Nanobody variants against a TrmB N-terminal domain protein

The nanobody covers an extended strand at the target's N terminus, the loop and helix that follow it, and a helix end and tail at the C terminus. The target is a transcription regulator TrmB N-terminal domain-containing protein from Bacillota.

Target sequence: METEKDVSLNRLEFMILDTLNYGKCLDQYHSMTITELMEQNEGAALGIRGTVYRKLKKLVKAGYIAKGCIDNHADTFYLLNKGVAVVKGEEK

Starting nanobody: EVQLVESGGGLVQPGRSLTLSCAASGFPVSINRLGWYRQAPGKQRELVALILFDNPDYADSVKGRFTISRDNAKNSIYLQMNSLRPEDTALYYCAKLDHKFVDDTLRIYWYWGQGTQVTVSS

Here is the predicted structure of the unmutated complex.
Amino acid sequence: METEKDVSLNRLEFMILDTLNYGKCLDQYHSMTITELMEQNEGAALGIRGTVYRKLKKLVKAGYIAKGCIDNHADTFYLLNKGVAVVKGEEK
Amino acid sequence: EVQLVESGGGLVQPGRSLTLSCAASGFPVSINRLGWYRQAPGKQRELVALILFDNPDYADSVKGRFTISRDNAKNSIYLQMNSLRPEDTALYYCAKLDHKFVDDTLRIYWYWGQGTQVTVSS
């Protein structure tokens, strides 16, 4: 038995959300910098830093993630409920 | 063909334990995102637990009471349910959660078993 749902996200955007979930980045105190995100996927294709940064800004604007506490002058990011729902298949 | 077959449901008293099993075929459980969802009468289906590799996730309502596990040799996942409460009464579904890209657009698929009934009642 099979059901499906379309989500308006591309592969890089999903990989970002999945990485934050795997790292349990779910609040402002448990968040990742862009460098940490890219390091979690060494050898996996997140792409170049500039592209990743643009996707992070898009995901923030769309309400999937939020900025967390600043880490040594760098922005950090964590999942919001909308981002969790995509990764975990929740209806919220 | 993806198949998921649940077993182990039943009628139990509050405070007791129960173990659900899900036998998977058509794919290896070791590298796939699988879990348990439940649906009580008149309610929406809700996530209970997921597992991917060695990383389990739980709904807040079951943390500390339920444990998801995987047996790669039997290609199966399990849900150990302890300290059962009447509000845990539901039809429990094993699920494979798959994130696929079709023309660079994310599509989320759930592959469901038929479900196994758990009833917690005095």

The structures and binding outcomes here are all predictions, with no affinity measurements behind them. The binder's CDR3 runs antiparallel to the target's strand, while CDR1, CDR2 and the framework meet the helices and nearby loops. Each design is made from, and compared with, the best sequence so far, called the template.

F101D, in CDR3, scores far below the starting template. The binder's Phe101 lies against target Asn10, Arg11 and Phe14, where the loop enters the helix. With aspartate there is no reliable model of the complex, which suggests that a negative charge near target Arg11 cannot replace the ring's packing.

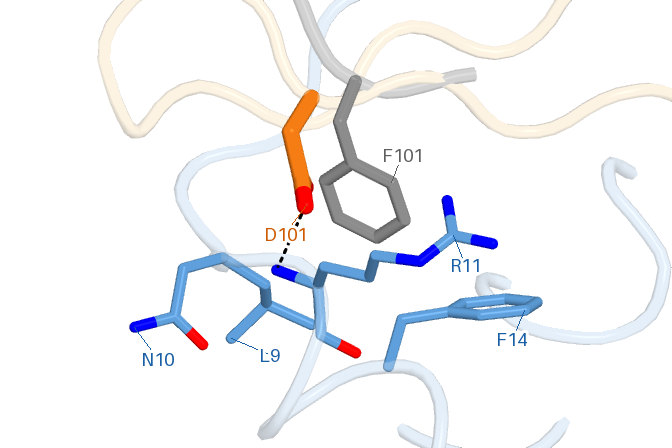
F101D beside target Asn10, Arg11 and Phe14, with the old side chain gray, the new one orange and target residues blue. The close-ups each come from a single predicted structure, whose polar contacts are dashed; the text goes by what most predictions agree on, which may be fewer bonds.

R107F also underperforms badly in silico. The binder's Arg107 sits on the paired CDR3 strand and forms salt bridges with target Glu4 and Asp6. Phenylalanine offers this acidic pair no countercharge, a likely reason the variant cannot be placed with confidence.

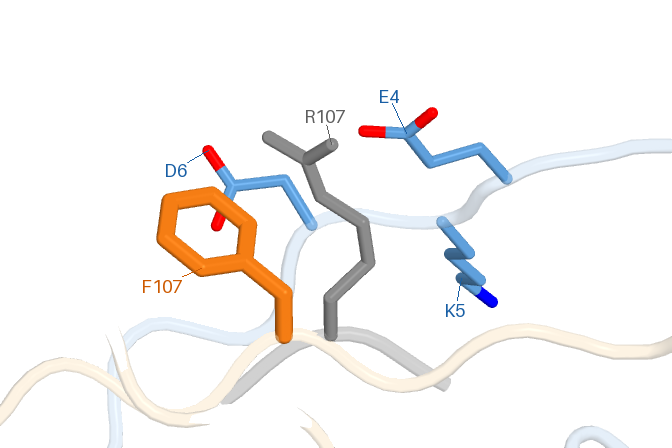
R107F with target Glu4, Lys5 and Asp6.

The combination R33Y, D57T and I108R is strongly disfavored by the calculation. In the template, Arg33 of CDR1 pairs with target Asp18, Asp57 of CDR2 with target Lys24 and Lys88, and Ile108 of CDR3 rests on target Val7 and Val86. The design removes those charge pairs and puts a charge against the valines. Its pose is uncertain, and no single substitution can be blamed.

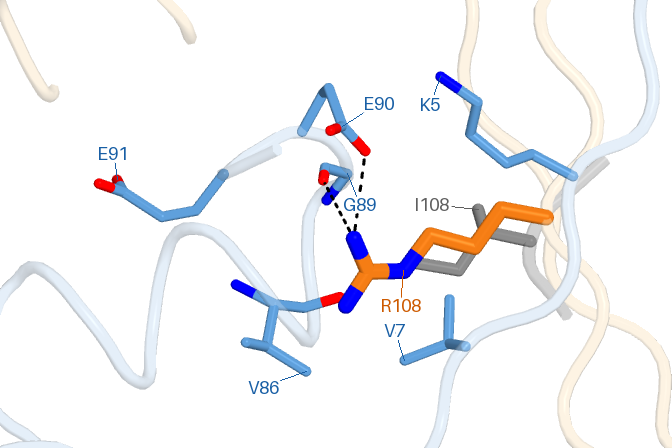
I108R near target Lys5, Val7 and Val86.

With H99Q, L106P and Y109E, all in CDR3, the modelled interaction gets much weaker. The binder's His99 normally contacts target Phe14 and Val87, its Leu106 makes backbone hydrogen bonds with target Val7 and Leu9, and its Tyr109 leans on target Glu4. No dependable structure emerges. Proline lacks the amide hydrogen used in strand pairing, and glutamate may repel the acidic strand, but these effects are not separated.

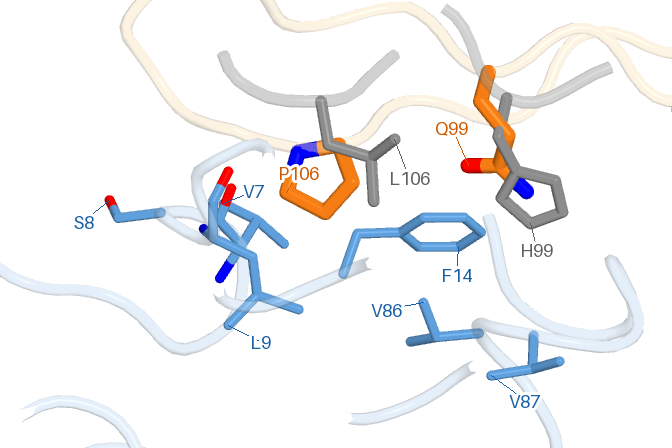
L106P and H99Q among target Val7, Leu9, Phe14 and Val87.

L106K alone scores far below the template. Lysine could keep the backbone bonds, yet the binder finds no convincing position. I infer that the leucine side chain matters too, since it packs against the nonpolar Val7 and Leu9 of the target.

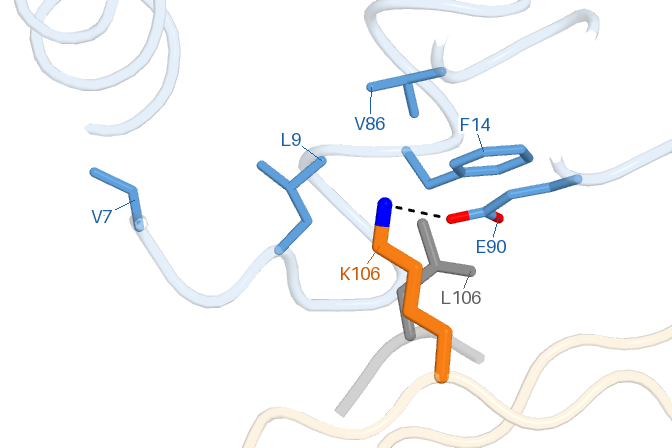
L106K beside target Val7, Leu9 and Phe14.

D57P, in CDR2, is heavily disfavored by the calculation. Proline cannot form the aspartate's salt bridges to target Lys24 and Lys88, and it constrains the backbone. Without a trustworthy pose, either could be responsible.

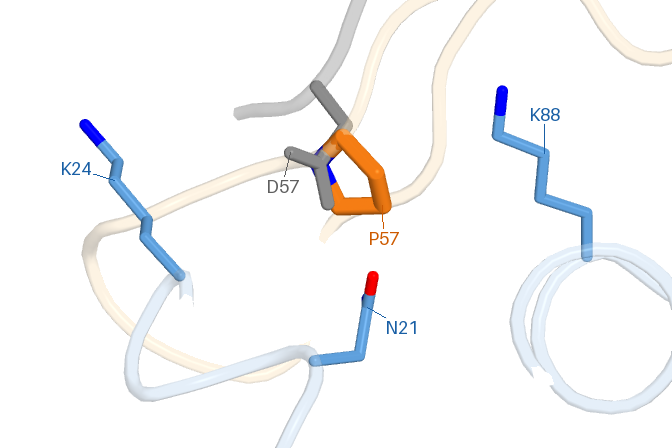
D57P with target Asn21, Lys24 and Lys88.

N55L, Y109K and W110Y together score about level with the template and are not carried forward. In CDR2, Leu55 rests on target Tyr22 as the asparagine did. In CDR3, Lys109 trades packing on target Glu4 for a salt bridge with target Glu2. Binder Tyr110 keeps the backbone pairing with target Thr3 and hydrogen-bonds to target Gly89, but loses the tryptophan's packing on target Glu4 and Lys5. Binder Ile108 also loses contact with target Val7. Gains and losses may cancel.

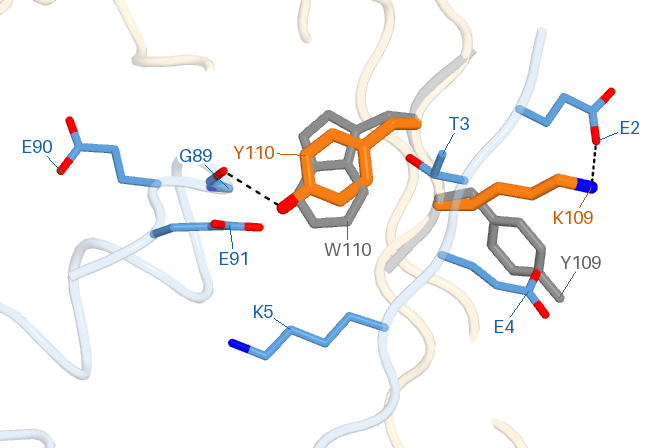
W110Y and Y109K alongside target Glu2, Thr3, Glu4 and Gly89.

F101Y makes the modelled interaction much weaker. The substitution adds only a hydroxyl, yet the complex is no longer predicted reliably. Perhaps the site formed by target Asn10, Arg11 and Phe14 has no room or partner for a polar tip.

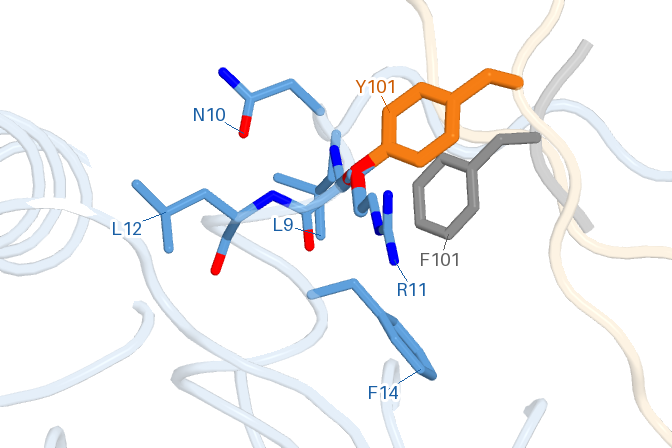
F101Y beside target Asn10, Arg11 and Phe14.

D57Y underperforms by a wide margin in silico. The tyrosine packs against target Val84 and Lys88 and hydrogen-bonds to the latter, but the aspartate's salt bridges are gone. Binder Arg107 and Ile108 also lose packing on target Glu4 and Val86, respectively. Taken with the proline result, this points to the value of negative charge here.

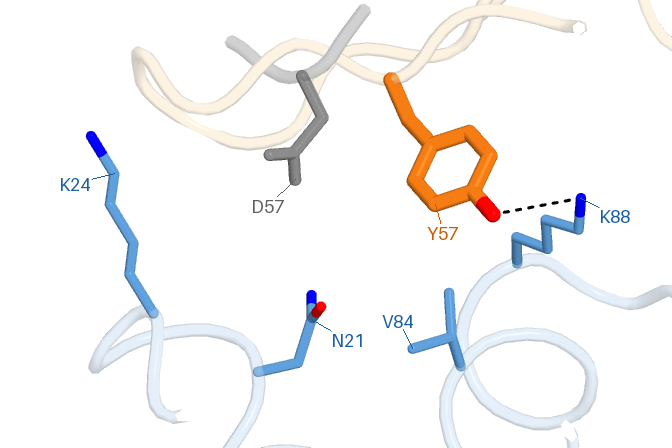
D57Y among target Lys24, Val84 and Lys88.

A design carrying L50Y, N55G and L106T scores far below the template. In CDR2, it enlarges the leucine touching target Lys88 and removes the side chain touching target Tyr22. In CDR3, it offers target Val7 and Leu9 a shorter, more polar partner. The placement is unreliable, and any of these could contribute.

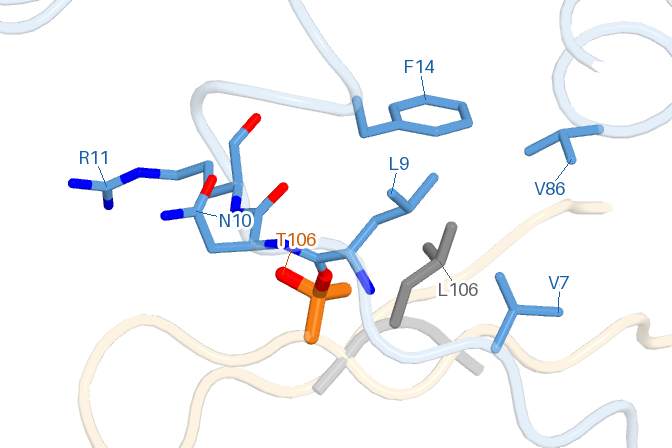
L106T near target Val7, Leu9 and Phe14.

The calculation strongly disfavors N55D, L106R and I108L as a set. No credible pose shows the new contacts. Arginine beside target Val7 and Leu9 recalls the lysine result, although the new acid by target Tyr22 and the altered branching against target Val7 and Val86 may also carry a cost.

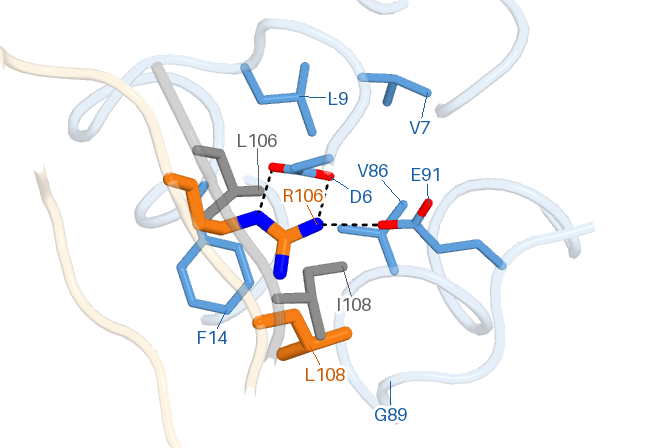
L106R and I108L with target Val7, Leu9 and Val86.

N55L, F101S and Y111F jointly underperform severely in silico, and the binding geometry is left uncertain. N55L appeared earlier in a neutral combination, and Y111F only removes a hydroxyl from the CDR3 ring against target Glu2. Losing binder Phe101 is therefore my main suspect, though this design does not isolate it.

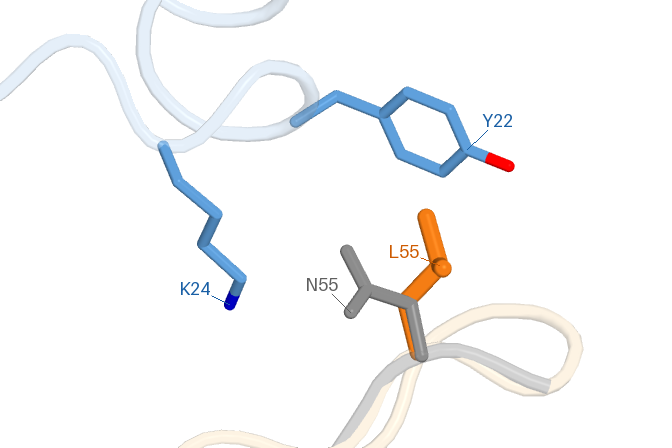
N55L near target Tyr22 and Lys24, with the variant laid onto the earlier design's pose.

D104L, in CDR3, scores far below the template. The aspartate only grazes target Leu9, Asn10 and Arg11, and the leucine variant has no well-supported pose, so the contacts do not explain the loss. The aspartate might help shape the binder's loop.

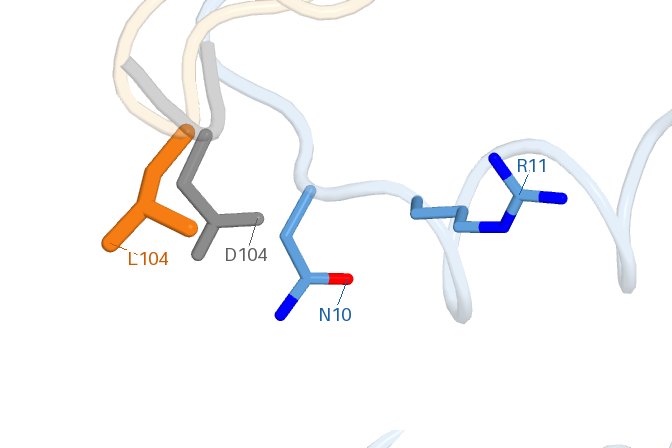
D104L beside target Asn10 and Arg11.

H99I leaves the modelled interaction far weaker. The binder's histidine packs against target Phe14 and Val87 while hydrogen-bonding to the backbone of target Val86. Isoleucine yields no secure placement, perhaps because it supplies neither the flat ring nor the side-chain hydrogen bond.

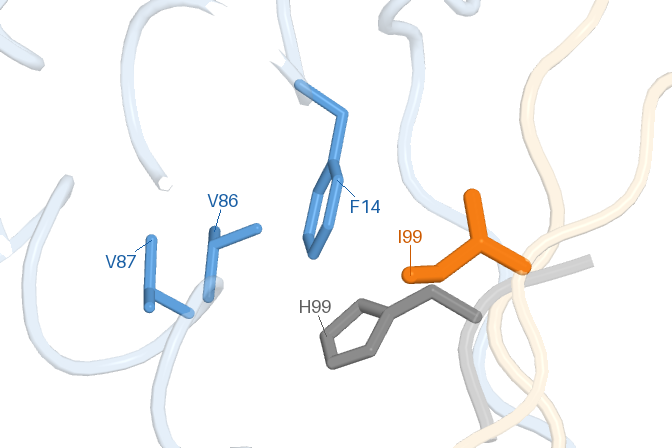
H99I with target Phe14, Val86 and Val87.

Y111N, at the end of CDR3, outperforms the starting sequence in silico and becomes the template. Where tyrosine packed against target Glu2, asparagine hydrogen-bonds to it, and binder His99 gains a hydrogen bond to the backbone of target Val87. A small polar side chain may suit this charged end of the strand better.

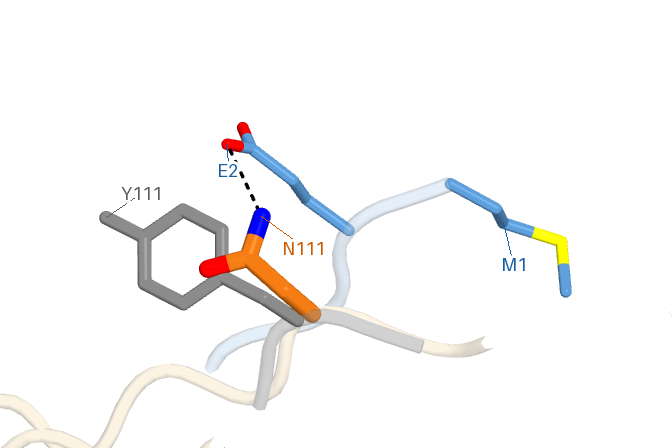
Y111N beside target Met1 and Glu2.

Adding K100I, T105R and Y109K in CDR3 is favored by the calculation, and all three join the template. Binder position 100 has no persistent target contact before or after. Binder Arg105 hydrogen-bonds to target Ser8, replacing threonine's packing on target Asp6. Binder Tyr109, which by now only brushes target Thr3 and Glu4, gives way to a lysine salt-bridged to target Glu2. Positive charge plausibly suits the acidic strand, but that bridge also appeared in a neutral design, so the credit belongs to the set.

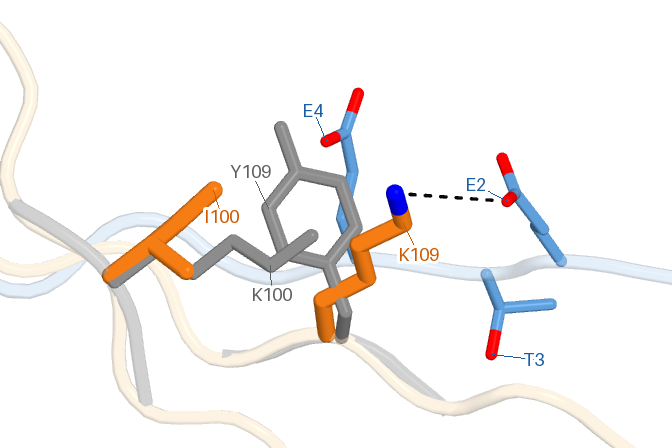
Y109K and K100I, shown with target Glu2, Thr3 and Glu4.

R33S, in CDR1, scores about the same as this template and is not retained. The salt bridge to target Asp18 disappears, and serine makes no lasting contact. Binder Pro56 and Asp57 lose their bonds to target Lys24, and binder Leu97 leaves target Lys88, while binder Leu106 gains packing on target Phe14. That gain may compensate, or the lost contacts may contribute little here.

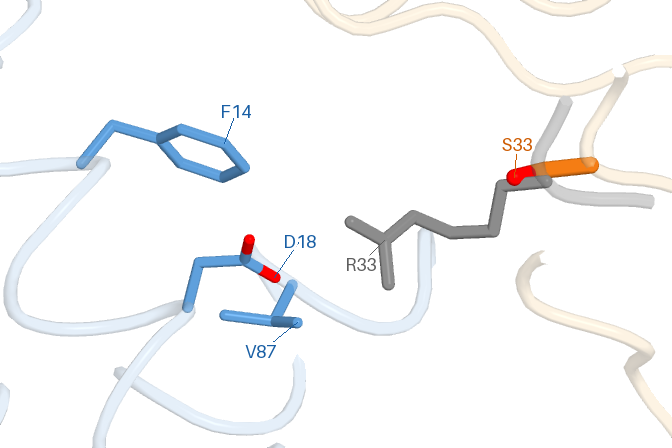
R33S with target Phe14, Asp18 and Val87.

The best design overall carries K100I, T105R, Y109K and Y111N. It scores far above the start, and its interface is predicted with confidence.

Final nanobody: EVQLVESGGGLVQPGRSLTLSCAASGFPVSINRLGWYRQAPGKQRELVALILFDNPDYADSVKGRFTISRDNAKNSIYLQMNSLRPEDTALYYCAKLDHIFVDDRLRIKWNWGQGTQVTVSS

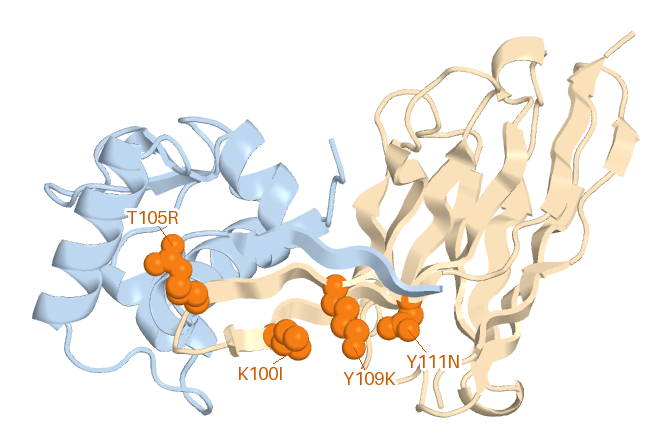
The final complex, with the target pale blue, the binder pale orange and side chains that differ from the start as orange spheres.

Against this target, the predictions favor a binder that pairs with the N-terminal strand, here through the backbones of its Leu106, Ile108, Trp110 and Trp112. Side chains should match what they face: nonpolar at binder positions 106 and 108, and arginine at 107 for the target's Glu4 and Asp6. Toward the helices and adjoining loops, the predictions favor keeping the binder's His99, Phe101 and acidic Asp57, along with Asp104 despite its sparse contacts. Asparagine is preferred to tyrosine at binder position 111, and Ile100, Arg105 and Lys109 are favored as a group, while Arg33 appears replaceable by serine. The changes to avoid in the binder are added polarity at 101, positive charge at 106, loss of charge at 57 or 107, aliphatic replacements at 99 or 104, and probably proline within the paired strand.